# Changing a nanobody against plasmid stabilization system protein ParE

The target is plasmid stabilization system protein ParE, from Bacillota: MEYKIRFTPIAQGDMDDVWDEVFEASKNKEKTKNYVQEFIKEIIKKKEFPKSGIKIEYDGVFTGIYSVNYKAYKAFYRINEEYVEVLRILHSKQDYMKFIFSDEK

The starting nanobody, numbered sequentially along its chain: EVQLVESGGGLVQPGGSLRLSCTASGMIDVFYIIGWYRQAPGNQRELAATINWLRDIDYADSVKGRFTISRDKNTVYLQMNSLKPEDTAVYYCHLKLQDDPDDSTDYWGQGTQVTVSS

Structure prediction before any mutation:
Amino acid sequence: MEYKIRFTPIAQGDMDDVWDEVFEASKNKEKTKNYVQEFIKEIIKKKEFPKSGIKIEYDGVFTGIYSVNYKAYKAFYRINEEYVEVLRILHSKQDYMKFIFSDEK
Amino acid sequence: EVQLVESGGGLVQPGGSLRLSCTASGMIDVFYIIGWYRQAPGNQRELAATINWLRDIDYADSVKGRFTISRDKNTVYLQMNSLKPEDTAVYYCHLKLQDDPDDSTDYWGQGTQVTVSS
Repeated sequence: MEYKIRFTPIAQGDMDDVWDEVFEASKNKEKTKNYVQEFIKEIIKKKEFPKSGIKIEYDGVFTGIYSVNYKAYKAFYRINEEYVEVLRILHSKQDYMKFIFSDEK
Repeated sequence: EVQLVESGGGLVQPGGSLRLSCTASGMIDVFYIIGWYRQAPGNQRELAATINWLRDIDYADSVKGRFTISRDKNTVYLQMNSLKPEDTAVYYCHLKLQDDPDDSTDYWGQGTQVTVSS
């Protein structure tokens, strides 16, 4: 079974931030494109086996959120009937619990 | 599912400038191409400018050097400088999503009129 991958508006902005950060560090458009392409390839692998990501737990309880890692970054996603929904993309040094549980509602 | 909201059109003198914006709402696929097409009366709709998810940009020859496409998160902008009467057209925001090599989805905005006249 294959899901569609969708990015929330916030996650779209997060990926733009990844681009900007990698470009600032490398000063090279081609290296930045390759970095982002490889990161997206890792995320896309979840179309076939979305539950293969790292389960995110709070107090020993599964939050319903998974992650997939690529180098310095983590993509956080949930699974619904039609989509693997990418919620956030954060640098590995960030406290992702603070950001994951920040509900815009 | 995806909605495109355009703004920025209007009437301007030759040599003037306008800035179009288009905001995409909803969740989109990773592999997107977004940009602007335009259609003058009696003509076919034609590409003006696009930018993709890797920030590769494509311009029609007729607008190169005068139009600049840029994107900030889910909003795409078209800065149109040195406008000419032949730029008069309805400008449509267009989003192409292609998650599957054999399948793509196209979304169109409502169109915004740009008129260049003295």

All structures and binding effects described here are predicted by computer, and none is a laboratory measurement.

## M27F

What does phenylalanine do in place of Met27, in the nanobody's CDR1 loop? The mutant is level with the starting design by the score. Met27 lies across the target's Arg6, Phe7, Thr8 and Glu85, and the ring keeps all of these but Phe7. The binder's Asp29 also loses its salt bridge to target Arg6, and its Lys73 a backbone hydrogen bond to target Asp16. With nothing gained, methionine stays.

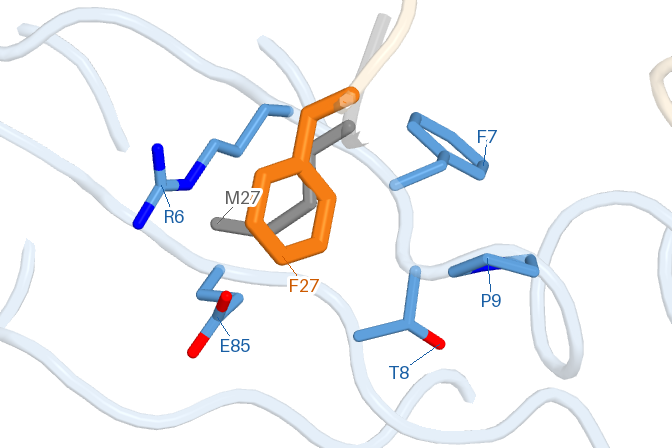
M27F beside target Arg6, Phe7, Thr8, Pro9 and Glu85, with the old side chain gray, the new one orange and target residues blue. Here and below, any dashes link polar atoms that lie close in one sampled model; the discussion ignores those that don't recur across predictions.

## D99E

How does a longer acid fare at position 99 in CDR3? By the score, D99E makes no real difference. Asp99 forms a salt bridge with the target's Lys47, whereas glutamate rests against target Lys4 instead. The hydrogen bond from binder Lys73 to target Asp16 goes too. The starting design remains the running best.

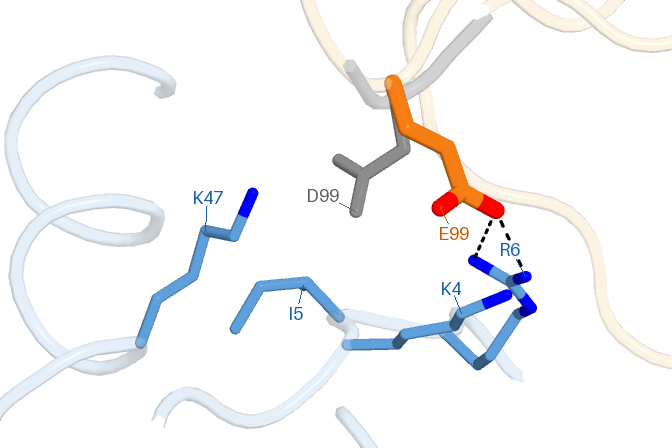
D99E with target Lys4, Ile5, Arg6 and Lys47.

## L54T

What happens when Leu54 in CDR2 becomes threonine? The mutant is inferior by the score. Leucine spans Lys33 and Gln37 on a target helix, while the shorter, more polar threonine reaches only Lys33. That reduced coverage probably outweighs a new contact between binder Phe31 and target Ile40. Leucine is kept.

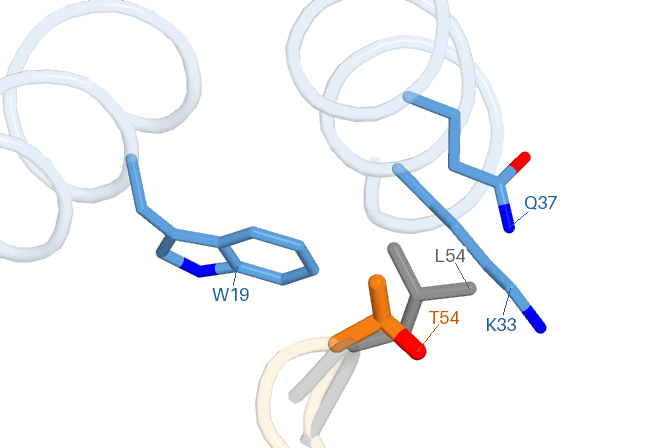
L54T with target Trp19, Lys33 and Gln37.

## F31P

And proline in place of Phe31 in CDR1? By the score, F31P is far inferior. Phenylalanine sits against the target's Ile44, but the mutant cannot be placed on the target with confidence, so there are no new contacts to compare. Proline removes a large hydrophobic group and restricts the backbone, either of which might unsettle the loop. The change is dropped.

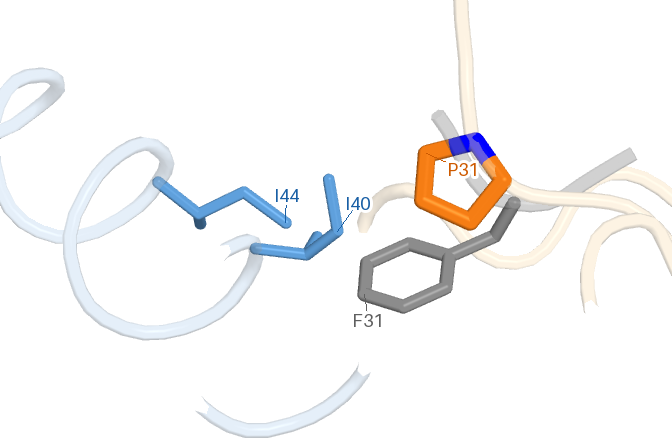
F31P with target Ile40 and Ile44.

## D99N

Does it matter if Asp99 becomes neutral asparagine? The score is essentially unchanged. The salt bridge to target Lys47 fades to a glancing touch, and the binder's Met27 and Lys73 lose links to target Thr8 and Asp16, respectively. Together with D99E, this suggests that the Lys47 bridge contributes little in the starting design, which is still the running best.

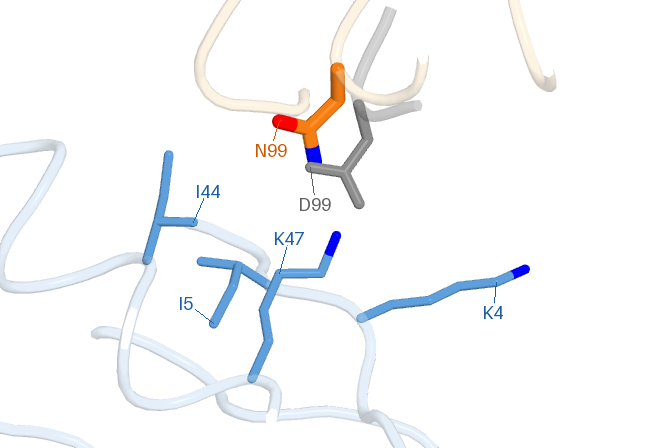
D99N with target Lys4, Ile5, Ile44 and Lys47.

## F31I

How does isoleucine compare with phenylalanine at position 31? It is superior by the score. Isoleucine only grazes the target's Ile44, but its binder neighbor Val30 now settles against that residue, while Met27 loses target Thr8. A smaller side chain that is still hydrophobic may let CDR1 fit more comfortably against this nonpolar face of the helix. F31I becomes the running best.

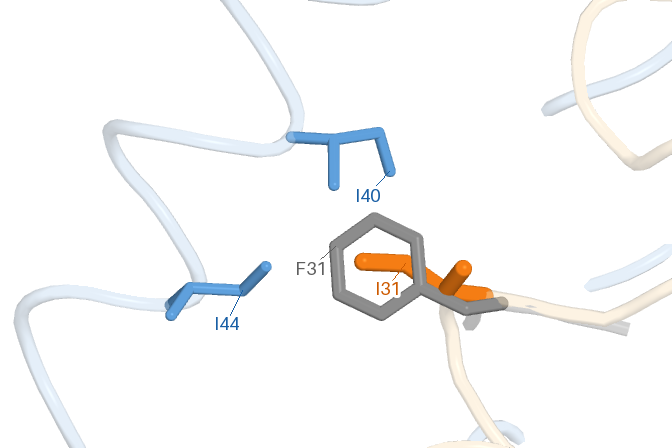
F31I with target Ile40 and Ile44.

## M27F

What does phenylalanine at position 27 do with Ile31 present? The mutant scores about the same as the running best. Where Met27 leans on target Arg6, Phe27 lies against target Gln12 and makes a backbone hydrogen bond to it. Binder Ile28 gives up its own contact with Gln12, and binder Leu54 gains target Lys33. The exchange seems to be an even one, and methionine is retained.

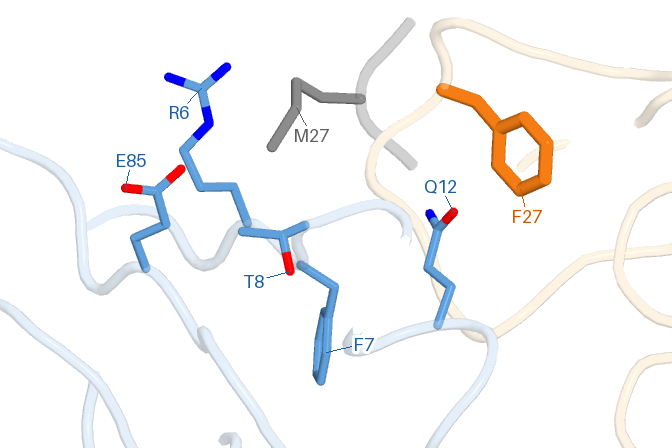
M27F with target Arg6, Phe7, Thr8, Gln12 and Glu85.

## I31N

What if Ile31 becomes asparagine, similar in size but polar? I31N proves inferior by the score. The light touch on target Ile44 disappears, and asparagine finds no lasting partner, although binder Met27 and Leu54 pick up target Thr8 and Lys33, respectively. An amide is probably a poor match for this hydrophobic patch. Isoleucine stays.

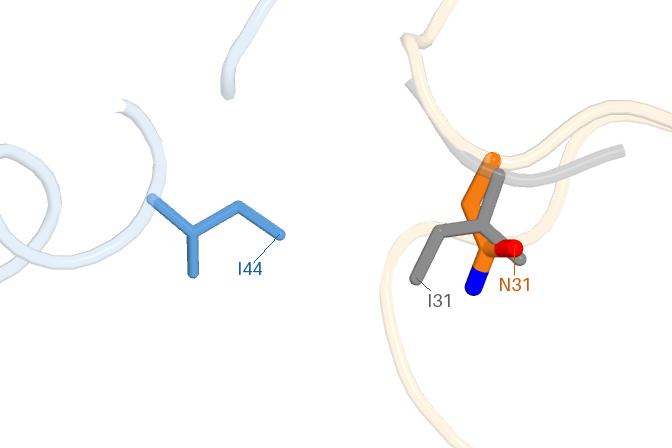
I31N with target Ile44.

## L54Y

How does the bulkier tyrosine fare in place of Leu54? The score shows a near tie with the running best. Tyrosine trades the target's Gln37 for Trp19, Lys29 and Lys33, and the whole nanobody shifts. In CDR1, Met27 and Val30 gain links to target Gln12 but lose target Arg6 and Ile44, respectively, while Ile28 swaps Gln12 for Arg6. The ring's wider reach may be offset by this rearrangement, and leucine remains.

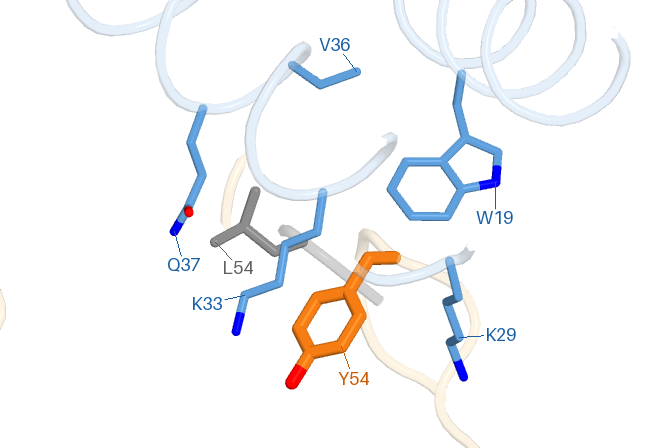
L54Y with target Trp19, Lys29, Lys33, Val36 and Gln37.

## V30P

What comes of replacing Val30 in CDR1 with proline? This mutant is superior by the score. Valine fits among the target's Ile5 and Phe7, on a strand, and Ile40 and Ile44, on a helix. Proline keeps the first three, binder Ile31 now sits firmly against Ile40 and Ile44, and binder Met27 regains target Thr8.

The nonpolar ring suits this patch and may hold the loop in a shape that presents Ile31 well. Proline's effect evidently depends on its position, given the result of F31P next door. V30P+F31I is the new running best.

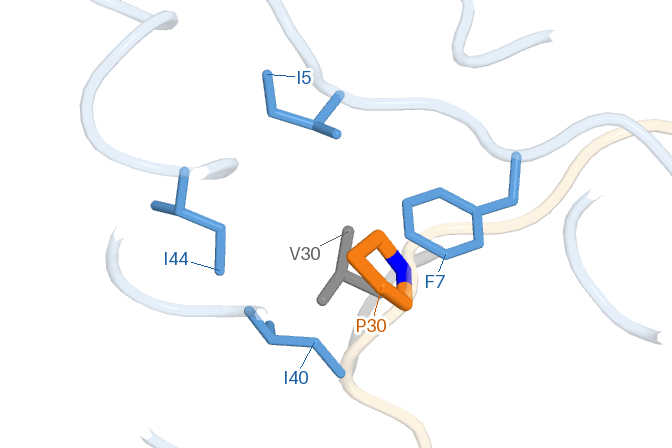
V30P with target Ile5, Phe7, Ile40 and Ile44.

## Q98I

Does isoleucine in place of Gln98 in CDR3 change anything? By the score, hardly at all. Neither side chain stays in touch with the target, so the added hydrophobic surface has no partner there. Elsewhere, binder Pro30 gains target Ile44, while binder Trp53 loses target Gln37 and Ile40. The change is not carried forward.

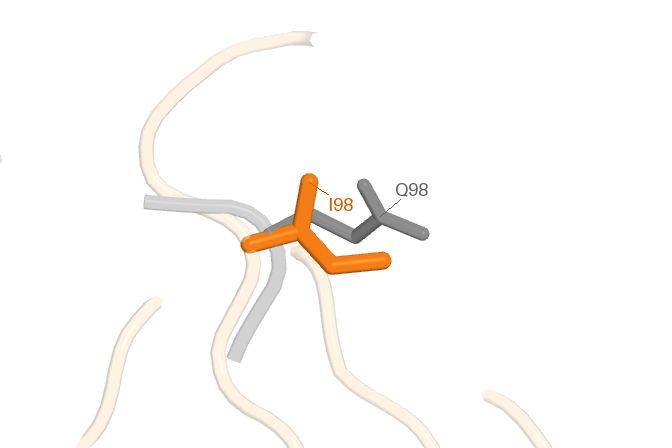
Q98I, with no target residue near enough to be drawn.

## L97E

What does a negative charge do at Leu97 in CDR3? The mutant and the running best are comparable by the score. Leucine just brushes the target's Arg6, and glutamate forms a salt bridge with it. However, binder Asp99, which pairs with Arg6 in the running best, switches to target Lys47. One acid appears simply to take over from another, and Leu97 is kept.

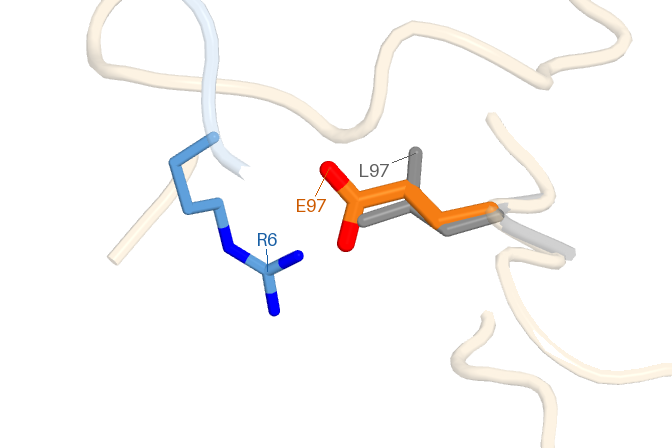
L97E with target Arg6.

## D29G

What happens when Asp29 in CDR1 becomes glycine? By the score, the mutant is superior. Aspartate's salt bridge to target Arg6 goes, leaving glycine only faint contact with target Ile5, Arg6 and Gln12. Binder Pro30 now reaches target Ile44, and binder Asp100 gains a salt bridge to target Lys47, though it also comes near the like-charged target Glu2.

Glycine's small size and backbone freedom may let the loop seat more closely, and the lost bridge may be dispensable because binder Asp99 also pairs with Arg6. D29G+V30P+F31I becomes the running best.

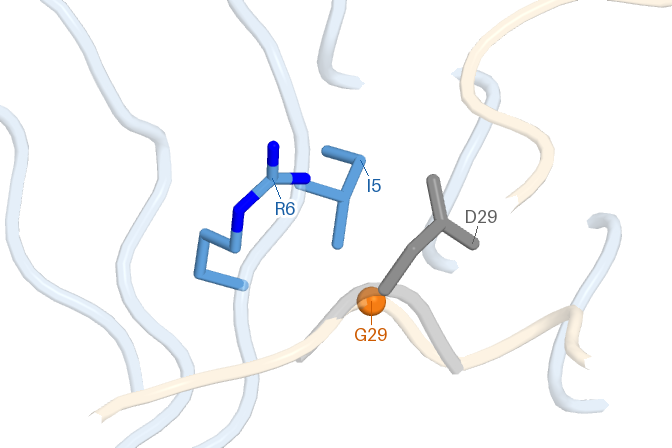
D29G with target Ile5 and Arg6.

## D99E

How does glutamate at position 99 fare in this setting? It is far inferior by the score. Asp99 now nestles against the target's Lys4, forms salt bridges with Lys4 and Arg6, and makes a backbone hydrogen bond to Lys47. Glutamate has only a salt bridge to Lys47, and easing the close approach of binder Asp100 to target Glu2 does not compensate.

The extra carbon probably moves the charge out of register with the strand's two basic residues. The same change is neutral in the starting design, where Asp99 has less to lose. Aspartate stays.

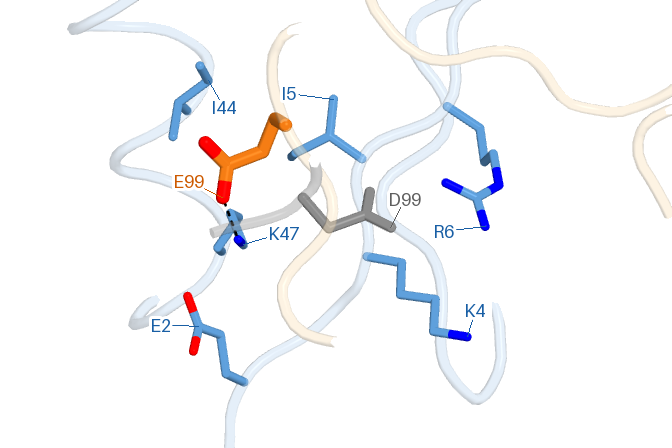
D99E with target Glu2, Lys4, Ile5, Arg6, Ile44 and Lys47.

## R55L

What is the effect of leucine in place of Arg55 in CDR2? The result is inferior by the score. Arginine forms salt bridges with Asp16 and Asp20 on a target helix, hydrogen bonds to the backbone of Asp16 and lies along Trp19. Leucine preserves only the Trp19 contact. This acidic surface appears to need the positive charge, so arginine is retained.

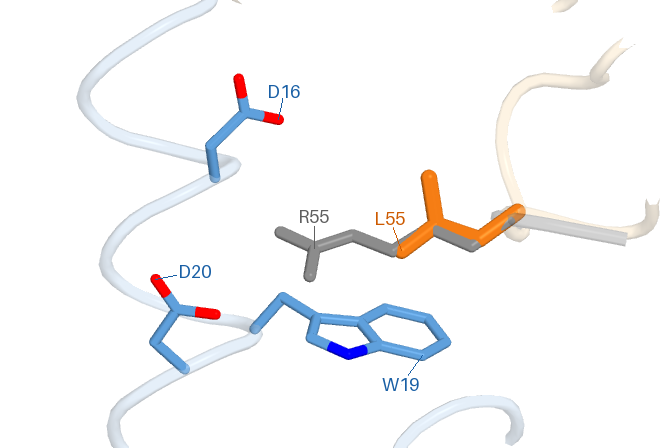
R55L with target Asp16, Trp19 and Asp20.

## G26I

What if Gly26 in CDR1 becomes isoleucine? By the score, G26I is far inferior. Both residues merely skim the target's Pro9, and the one contact lost is the salt bridge from binder Asp99 to target Lys4. The contacts hardly explain so large a drop. Glycine may permit a backbone shape that branched isoleucine cannot easily adopt, and it stays in place.

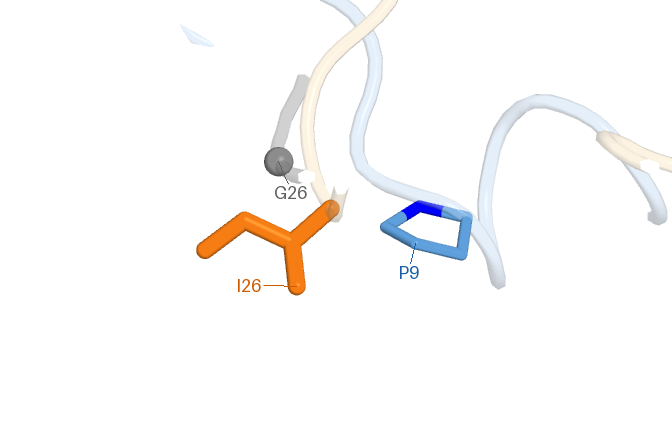
G26I with target Pro9.

## D103E

Does lengthening Asp103 in CDR3 to glutamate matter? The score barely moves. Neither acid keeps up any contact with the target, and the only new feature is that binder Asp72 comes near the like-charged target Asp16. The running best is unchanged.

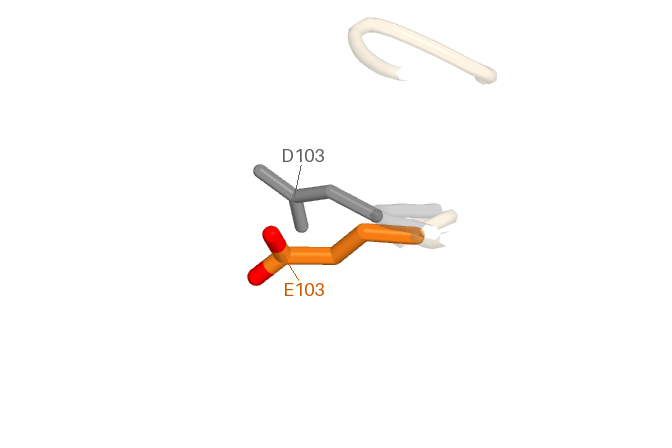
D103E, with no target residue within drawing range.

## The overall best design

The best design is D29G+V30P+F31I, which is far superior to the start by the score and has a confidently predicted interface. Its sequence is: EVQLVESGGGLVQPGGSLRLSCTASGMIGPIYIIGWYRQAPGNQRELAATINWLRDIDYADSVKGRFTISRDKNTVYLQMNSLKPEDTAVYYCHLKLQDDPDDSTDYWGQGTQVTVSS

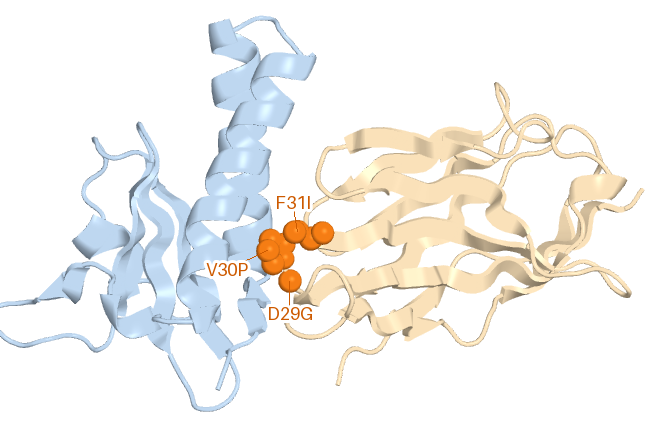
The whole final complex, with the target pale blue, the binder pale orange and the side chains that differ from the start as orange spheres.

## What ParE wants from a binder

The predictions favor a compact, nonpolar CDR1 against the target's Ile5, Phe7, Ile40 and Ile44, with proline at binder position 30, isoleucine at 31 and glycine at 26 and 29. Binder Ile28 hydrogen bonds backbone to backbone with target Phe7, and Met27 covers the adjoining surface, where phenylalanine offers no advantage.

They also favor matched charges on either side. The short acid Asp99 in CDR3 serves the target's Lys4 and Arg6, with Asp100 paired to Lys47. Arg55 in CDR2 meets the target's Asp16 and Asp20, joined at Asp16 by framework Arg71. Along the target's Lys33, Gln37 and Ile40, the binder presents Trp53 and a sizeable side chain at 54, with Asp56 bridging to Lys33. Binder positions 28, 53, 56, 71 and 100 are never varied, so their roles rest on modelled contacts alone.

The changes predicted to hurt are proline or asparagine at 31, isoleucine at 26, threonine at 54, leucine at 55, and glutamate at 99 once aspartate there engages both Lys4 and Arg6. Adding an acid at 97 brings no predicted gain, and neither do the changes at 98 and 103, which stay clear of the target.